# Side-chain replacements in a minibinder against a SocA-like Panacea domain protein

The target is an antitoxin SocA-like Panacea domain-containing protein from Moraxellaceae.

Target sequence: MKLELIIIYFCKYYPYTNELSNSRLTKLVYLADWFSCLLKGKQMSEILWLFNHYGPYVNDVLEEVNKSNYLDVEMDFNFYGSPKYVIKLINENNIFSEEVISQDDKRILDFVISKTKTMHYNSFIDYVYSTYPVSSSQRYNNLNLIDLAQEYKSNSSYI

Starting binder sequence: MKKYRKLIEELYNKTKDYSFAVFVFYYLLSELIEIVNYEKSEKYIEALVGVKDDDEELLKKMEEIIEELEIDYEKLKEAVNKLIKMF

All structures and binding outcomes described here are computed predictions, and none comes from an experiment.

## Trial 1: Phe20→Trp/Lys52→Phe

With Phe20→Trp/Lys52→Phe, the binder's predicted hold on the target loosens greatly. In the starting binder, Phe20 lies against target Leu39, Arg107, Ile108 and Phe111, while Lys52 forms a salt bridge with target Asp104. Tryptophan may be too bulky for this patch, and phenylalanine cannot pair with a charge, but the variant has no reliable pose in which to check either idea. The starting sequence remains the working design.

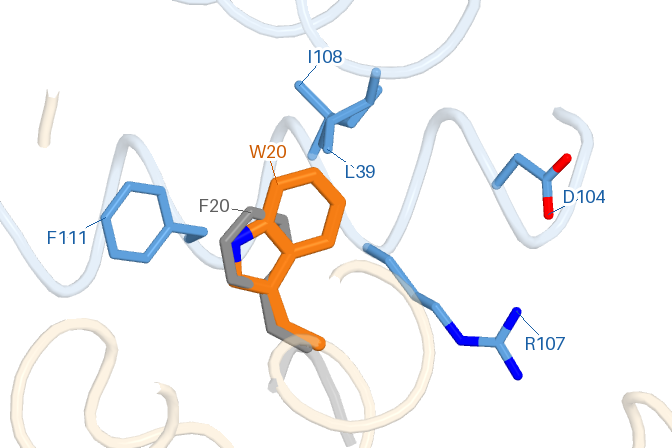
Phe20→Trp laid onto the earlier pose near target Leu39, Ile108 and Phe111, with the old side chain gray, the new one orange and target residues blue. Each close-up shows one of several predicted models, with close polar atoms joined by dashes; the text goes by what most predictions agree on, which may be fewer bonds.

## Trial 2: Leu28→Trp/Lys82→Phe

The Leu28→Trp/Lys82→Phe variant is predicted to bind about as strongly as the working design. Binder position 28 trades a glancing contact with target Ile159 for one with Leu39. Binder Lys82 rests against target Tyr152 and Ser156, whereas Phe82 finds no lasting partner. The binder adopts a different pose, which may offset that loss. Neither replacement is kept.

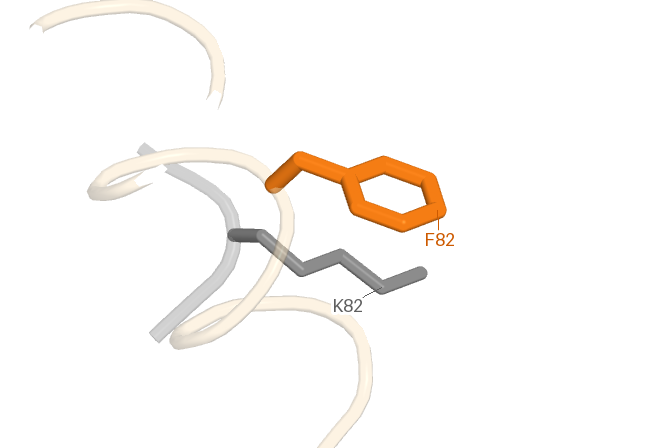
Lys82→Phe, with the old binder laid onto the new pose and no target residue near enough to draw.

## Trial 3: Tyr4→Leu/Asp54→Ser

Per the model, Tyr4→Leu/Asp54→Ser probably enhances recognition of the target. Neither position, in the binder's first helix and a loop respectively, makes steady contact with the target before or after. Elsewhere, binder Tyr27 settles against target Asp104, and binder Phe20 leaves target Ile108. These small changes do not explain the gain. Both replacements enter the working design.

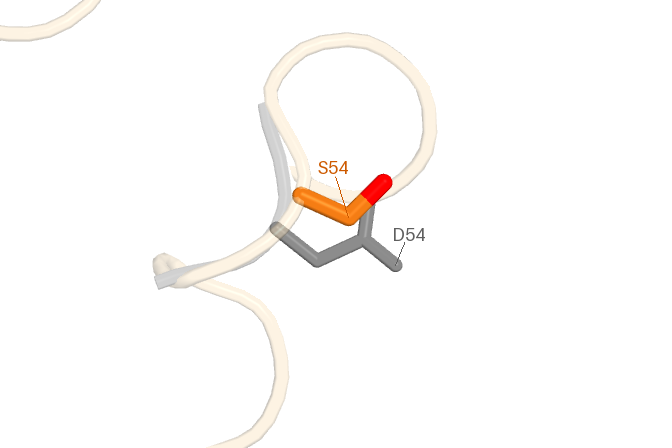
Asp54→Ser, with no target residue near enough to draw.

## Trial 4: Phe23→Tyr/Leu83→Ile

With Phe23→Tyr/Leu83→Ile, the modelled hold loosens. Phe23, on the binder's second helix, touches target Leu39, Asp104, Arg107 and Ile108. Tyrosine gives up Ile108, perhaps because its hydroxyl prevents the ring from seating in the same way. On the binder's fifth helix, Leu83 lies against target Leu38, while Ile83 only grazes target Leu39. Either loss could matter, and the pair is dropped.

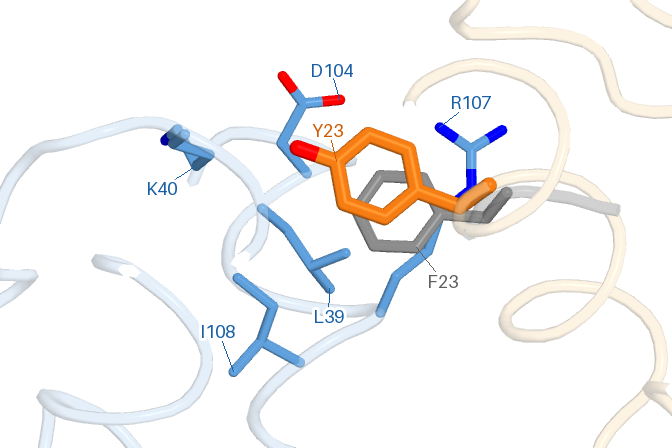
Phe23→Tyr among target Leu39, Asp104, Arg107 and Ile108.

## Trial 5: Asn81→Glu/Phe87→Tyr

The Asn81→Glu/Phe87→Tyr variant is predicted to bind far more weakly than the working design and is set aside. Binder Asn81 has no steady target partner, but the terminal Phe87 nestles against target Phe35, Leu39 and Phe111. Burying a hydroxyl among these nonpolar groups is plausibly costly. No dependable pose emerges, however, and the new glutamate may contribute.

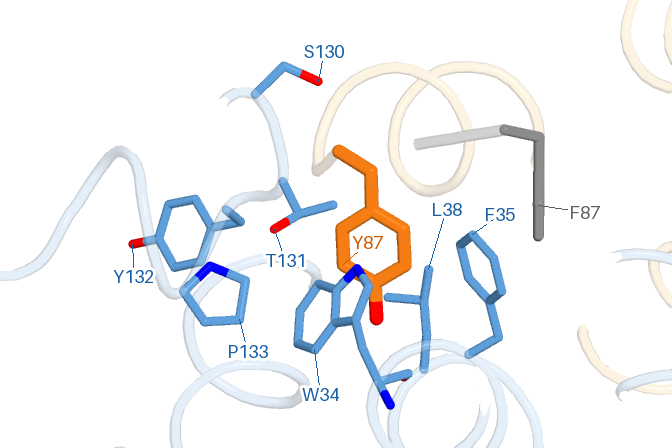
Phe87→Tyr laid onto the earlier pose, near target Trp34, Phe35, Leu38 and Tyr132.

## Trial 6: Phe20→Met/Phe23→Trp

Per the model, Phe20→Met/Phe23→Trp probably impairs recognition severely. Both binder positions lose target Leu39, and position 23 also loses target Ile108. Flexible methionine and bulky tryptophan appear to fit this hydrophobic surface less well than the phenyl rings do. A new hydrogen bond from binder Ser19 to target Arg107 does not compensate, and the working design stands.

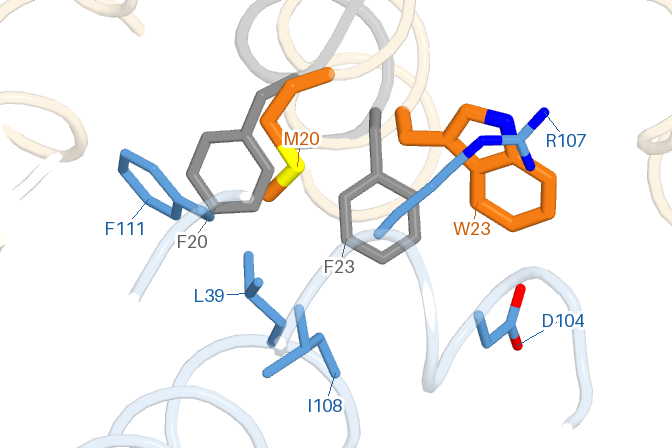
Phe20→Met/Phe23→Trp beside target Leu39, Arg107, Ile108 and Phe111.

## Trial 7: Phe20→Ala/Leu83→Gln

With Phe20→Ala/Leu83→Gln, the computed hold loosens sharply. Alanine removes the binder ring that covers target Leu39 and Phe111, while glutamine puts a polar amide where leucine meets target Leu38. The variant cannot be placed reliably on the target, possibly because two helices lose hydrophobic support at once. Both replacements are discarded.

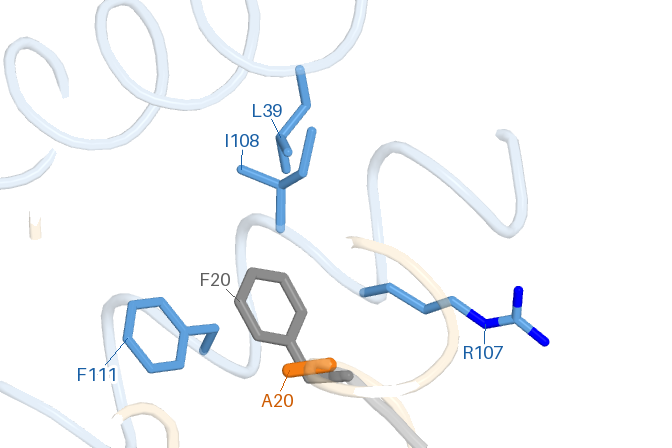
Phe20→Ala laid onto the earlier pose, with target Leu39, Arg107, Ile108 and Phe111.

## Trial 8: Tyr27→Lys/Leu83→Ile

The Tyr27→Lys/Leu83→Ile variant is predicted to bind far more strongly than the working design and takes its place. Binder Tyr27 touches target Leu39 and Lys40 and hydrogen-bonds to Asp104. Lys27 retains only Leu39, though its positive charge may suit the nearby aspartate. Binder position 83 moves from target Leu38 to Tyr158.

Elsewhere, binder Phe20 exchanges target Arg107 for Ile108, and binder Ser19 gains a hydrogen bond to that arginine. The benefit may come from this wider repacking. Leu83→Ile also appears in the unfavorable fourth trial, so its companion evidently matters, and neither replacement can take sole credit.

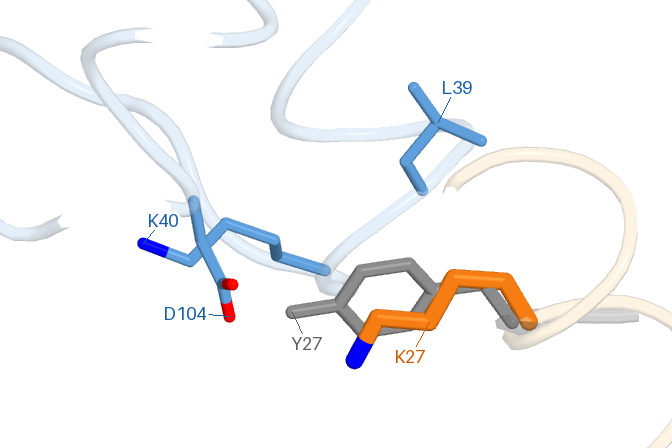
Tyr27→Lys beside target Leu39, Lys40 and Asp104.

## Trial 9: Phe23→Tyr/Met86→Tyr

Per the model, Phe23→Tyr/Met86→Tyr probably impairs recognition greatly. Binder Tyr23 hydrogen-bonds to target Asp104 but loses Leu39 and Ile108. Binder Met86 lies among target Leu38, Tyr152, Lys153 and Tyr158. Of these, Tyr86 keeps only Tyr152, reaching instead to target Phe35 and Thr131 and bonding to the backbone of Tyr132. The added hydrogen bonds seem not to repay the lost packing, and the pair is rejected.

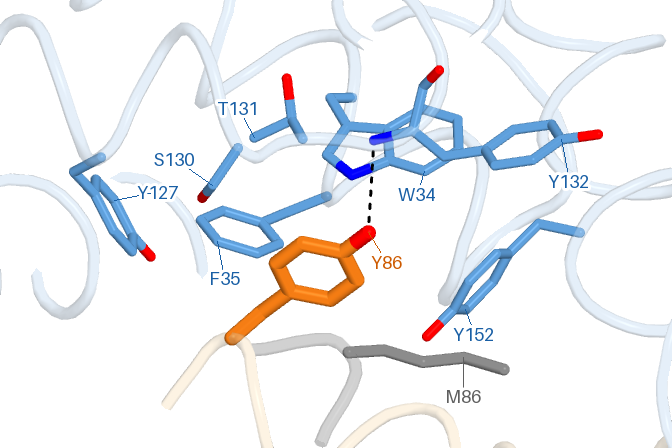
Met86→Tyr among target Phe35, Tyr127, Thr131, Tyr132 and Tyr152.

## Trial 10: Val22→Ile/Phe23→Tyr

With Val22→Ile/Phe23→Tyr, the predicted hold loosens greatly. Binder position 22 makes no steady target contact in either form. Binder Tyr23 again bonds to target Asp104 and loses Ile108, while binder Ile83 parts from target Tyr158. Tyr23 misses that isoleucine in all three pairings, suggesting that the site prefers a plain phenyl ring. The working design is unchanged.

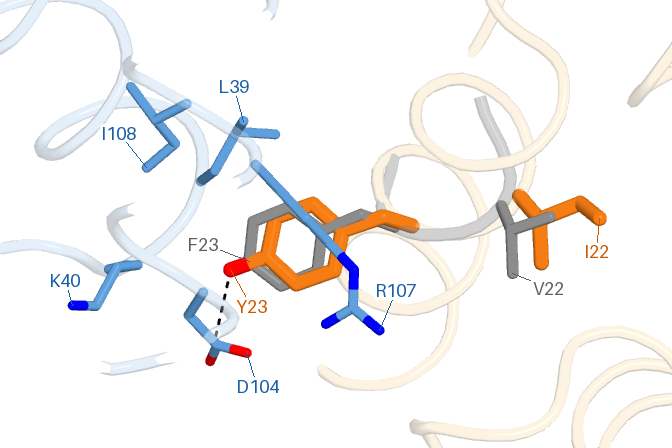
Val22→Ile/Phe23→Tyr with target Leu39, Asp104, Arg107 and Ile108.

## Trial 11: Leu28→Ile/Met86→Tyr

The Leu28→Ile/Met86→Tyr variant is expected to bind far more weakly than the working design. Binder Leu28 reaches Tyr158 and Ile159 in the target's terminal loop. Isoleucine, which branches closer to the backbone, holds neither. Binder Tyr86 again abandons target Tyr158 for the region around Thr131, so both replacements may weaken the grip on the terminal loop. Neither is retained.

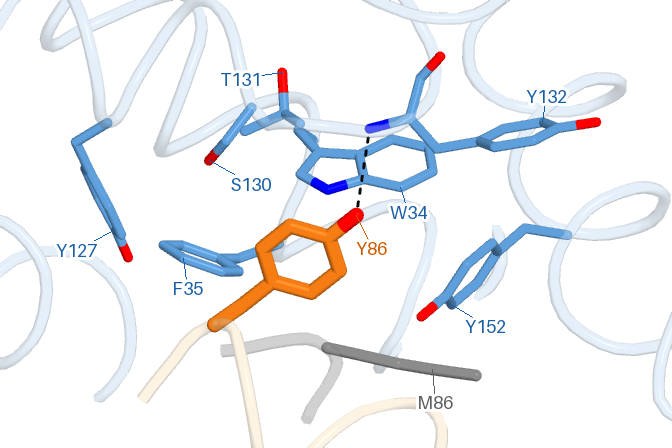
Met86→Tyr near target Phe35, Thr131, Tyr132 and Tyr152.

## Trial 12: Ala47→Glu/Met86→Tyr

Per the model, Ala47→Glu/Met86→Tyr probably impairs recognition severely. Binder position 47 has no steady target contact before or after. Binder Tyr86 gains target Trp34, Phe35 and Thr131 but loses Lys153 and Tyr158. The pose shifts, and binder Phe20 leaves target Leu39. Accommodating the large ring may therefore disturb packing elsewhere. The pair is dropped.

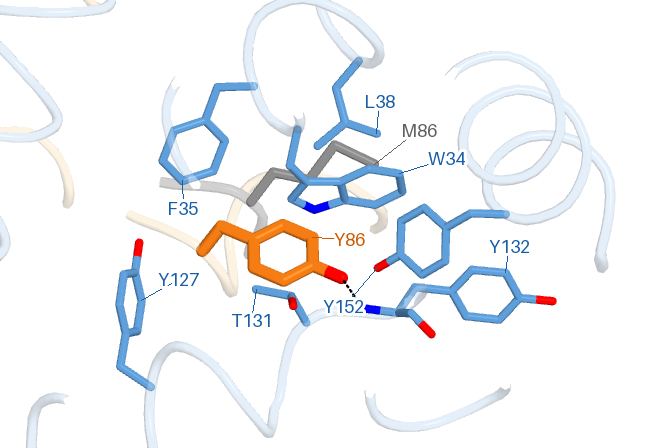
Met86→Tyr near target Trp34, Phe35, Leu38 and Tyr152, with the old binder laid onto the new pose.

## Trial 13: Lys14→Glu/Glu31→Tyr

With Lys14→Glu/Glu31→Tyr, the modelled hold loosens sharply. Binder Lys14 sits near target Lys115, so reversing its charge should ease repulsion, yet Glu14 hardly reaches that residue. Binder Glu31 forms a salt bridge with target Lys153 and a hydrogen bond with Tyr158. Tyr31 forfeits both, keeping only its contact with target Ile159. That loss probably outweighs any relief, and the working design stands.

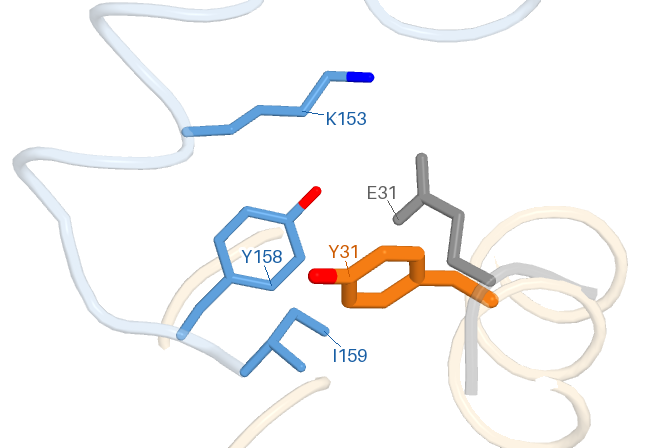
Glu31→Tyr beside target Lys153, Tyr158 and Ile159.

## Trial 14: Leu32→Phe/Asp55→Ser

The Leu32→Phe/Asp55→Ser variant is predicted to bind more weakly than the working design. Binder Leu32 brushes target Ile159, whereas Phe32 has no steady partner. Neutral serine removes the salt bridge from binder Asp55 to target Arg107. The pose also shifts, and binder Leu28 loses target Tyr158, so both charge and packing may contribute. Neither replacement is kept.

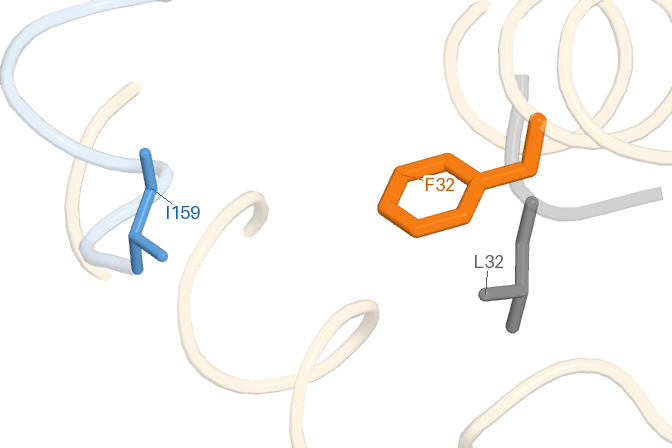
Leu32→Phe near target Ile159.

## Trial 15: Ile35→Lys/Lys75→Leu

Per the model, Ile35→Lys/Lys75→Leu probably impairs recognition. Binder position 35 touches target Ile159 in both forms, and binder position 75 has no steady target contact in either. The contacts offer no clear explanation, although a charged lysine may be a poorer neighbor for the nonpolar Ile159. The variant is set aside.

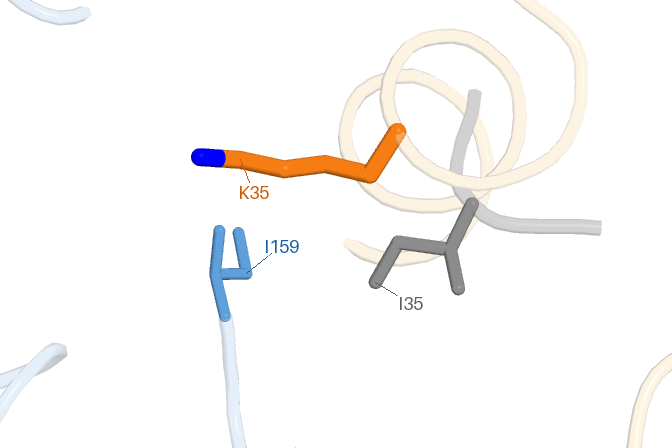
Ile35→Lys beside target Ile159.

## Trial 16: Lys27→Val/Leu32→Val

With Lys27→Val/Leu32→Val, the computed hold loosens greatly. Binder Val27 still meets target Leu39, while position 32 loses its faint contact with target Ile159. Farther away, binder Ile83 and Met86 release target Tyr158 and Lys153, respectively. Valine is β-branched and less suited to helices, so the pair may unsettle the second helix and its neighbors. The working design is retained.

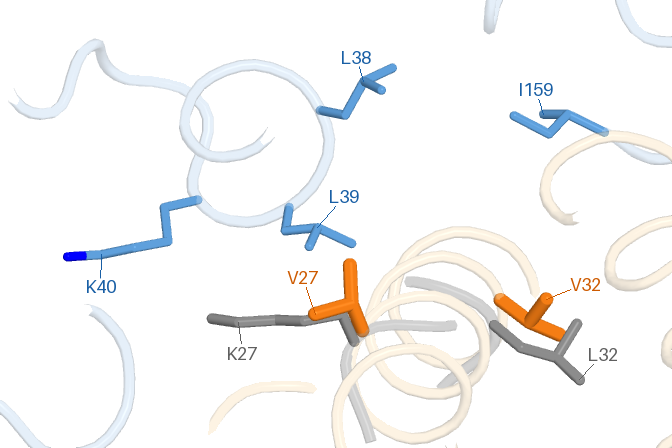
Lys27→Val/Leu32→Val with target Leu38, Leu39, Lys40 and Ile159.

## Trial 17: Lys27→Ile/Lys52→His

The Lys27→Ile/Lys52→His variant is predicted to bind far more weakly than the working design and is not adopted. Binder Ile27 preserves the contact with target Leu39. Binder His52 keeps the backbone hydrogen bond to target Arg107, but offers target Asp104 a hydrogen bond in place of lysine's salt bridge. Histidine is mostly neutral, so the pair probably suffers from removing positive charge near that aspartate.

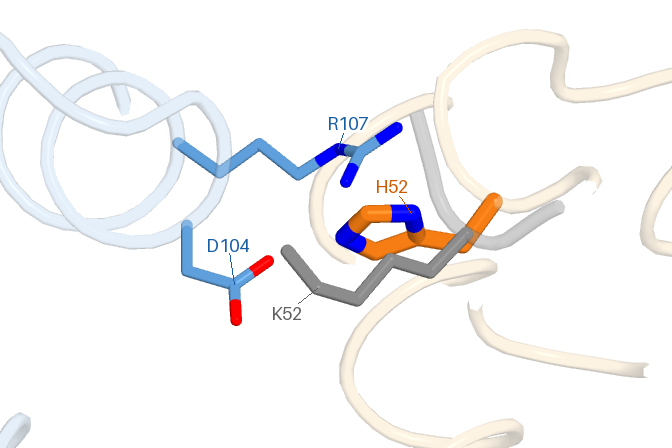
Lys52→His beside target Asp104 and Arg107.

## The final design: Tyr4→Leu/Tyr27→Lys/Asp54→Ser/Leu83→Ile

The best design combines the replacements from trials 3 and 8. It is predicted to bind far more strongly than the starting binder, and its interface is modelled with confidence.

Final binder sequence: MKKLRKLIEELYNKTKDYSFAVFVFYKLLSELIEIVNYEKSEKYIEALVGVKDSDEELLKKMEEIIEELEIDYEKLKEAVNKIIKMF

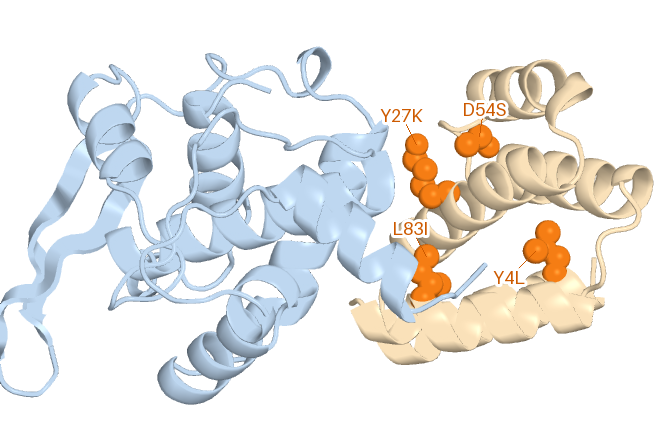
The final complex, with the target pale blue, the binder pale orange and the side chains that differ from the start as orange spheres.

## What the target wants from a binder

Because replacements come in pairs, preferences at single positions are inferences. The predictions favor phenylalanine at binder positions 20, 23 and 87, together covering target Phe35, Leu38, Leu39, Ile108 and Phe111. They also favor nonaromatic hydrophobic side chains, binder Leu28, Ile35, Ile83 and Met86, around target Tyr158 and Ile159.

Around this packing, they favor complementary charges: binder Glu31 with target Lys153, binder Lys52 with target Asp104, and binder Asp55 with target Arg107. Lysine is the preferred residue at binder position 27, against target Leu39, at least alongside binder Ile83.

The predictions argue against tyrosine at binder positions 23, 86 and 87, a larger or smaller residue at 20, tryptophan at 23, β-branched residues at 27, and removal of the salt bridges. Extra hydrogen bonds generally fail to improve predicted binding here when existing hydrophobic packing is lost in exchange.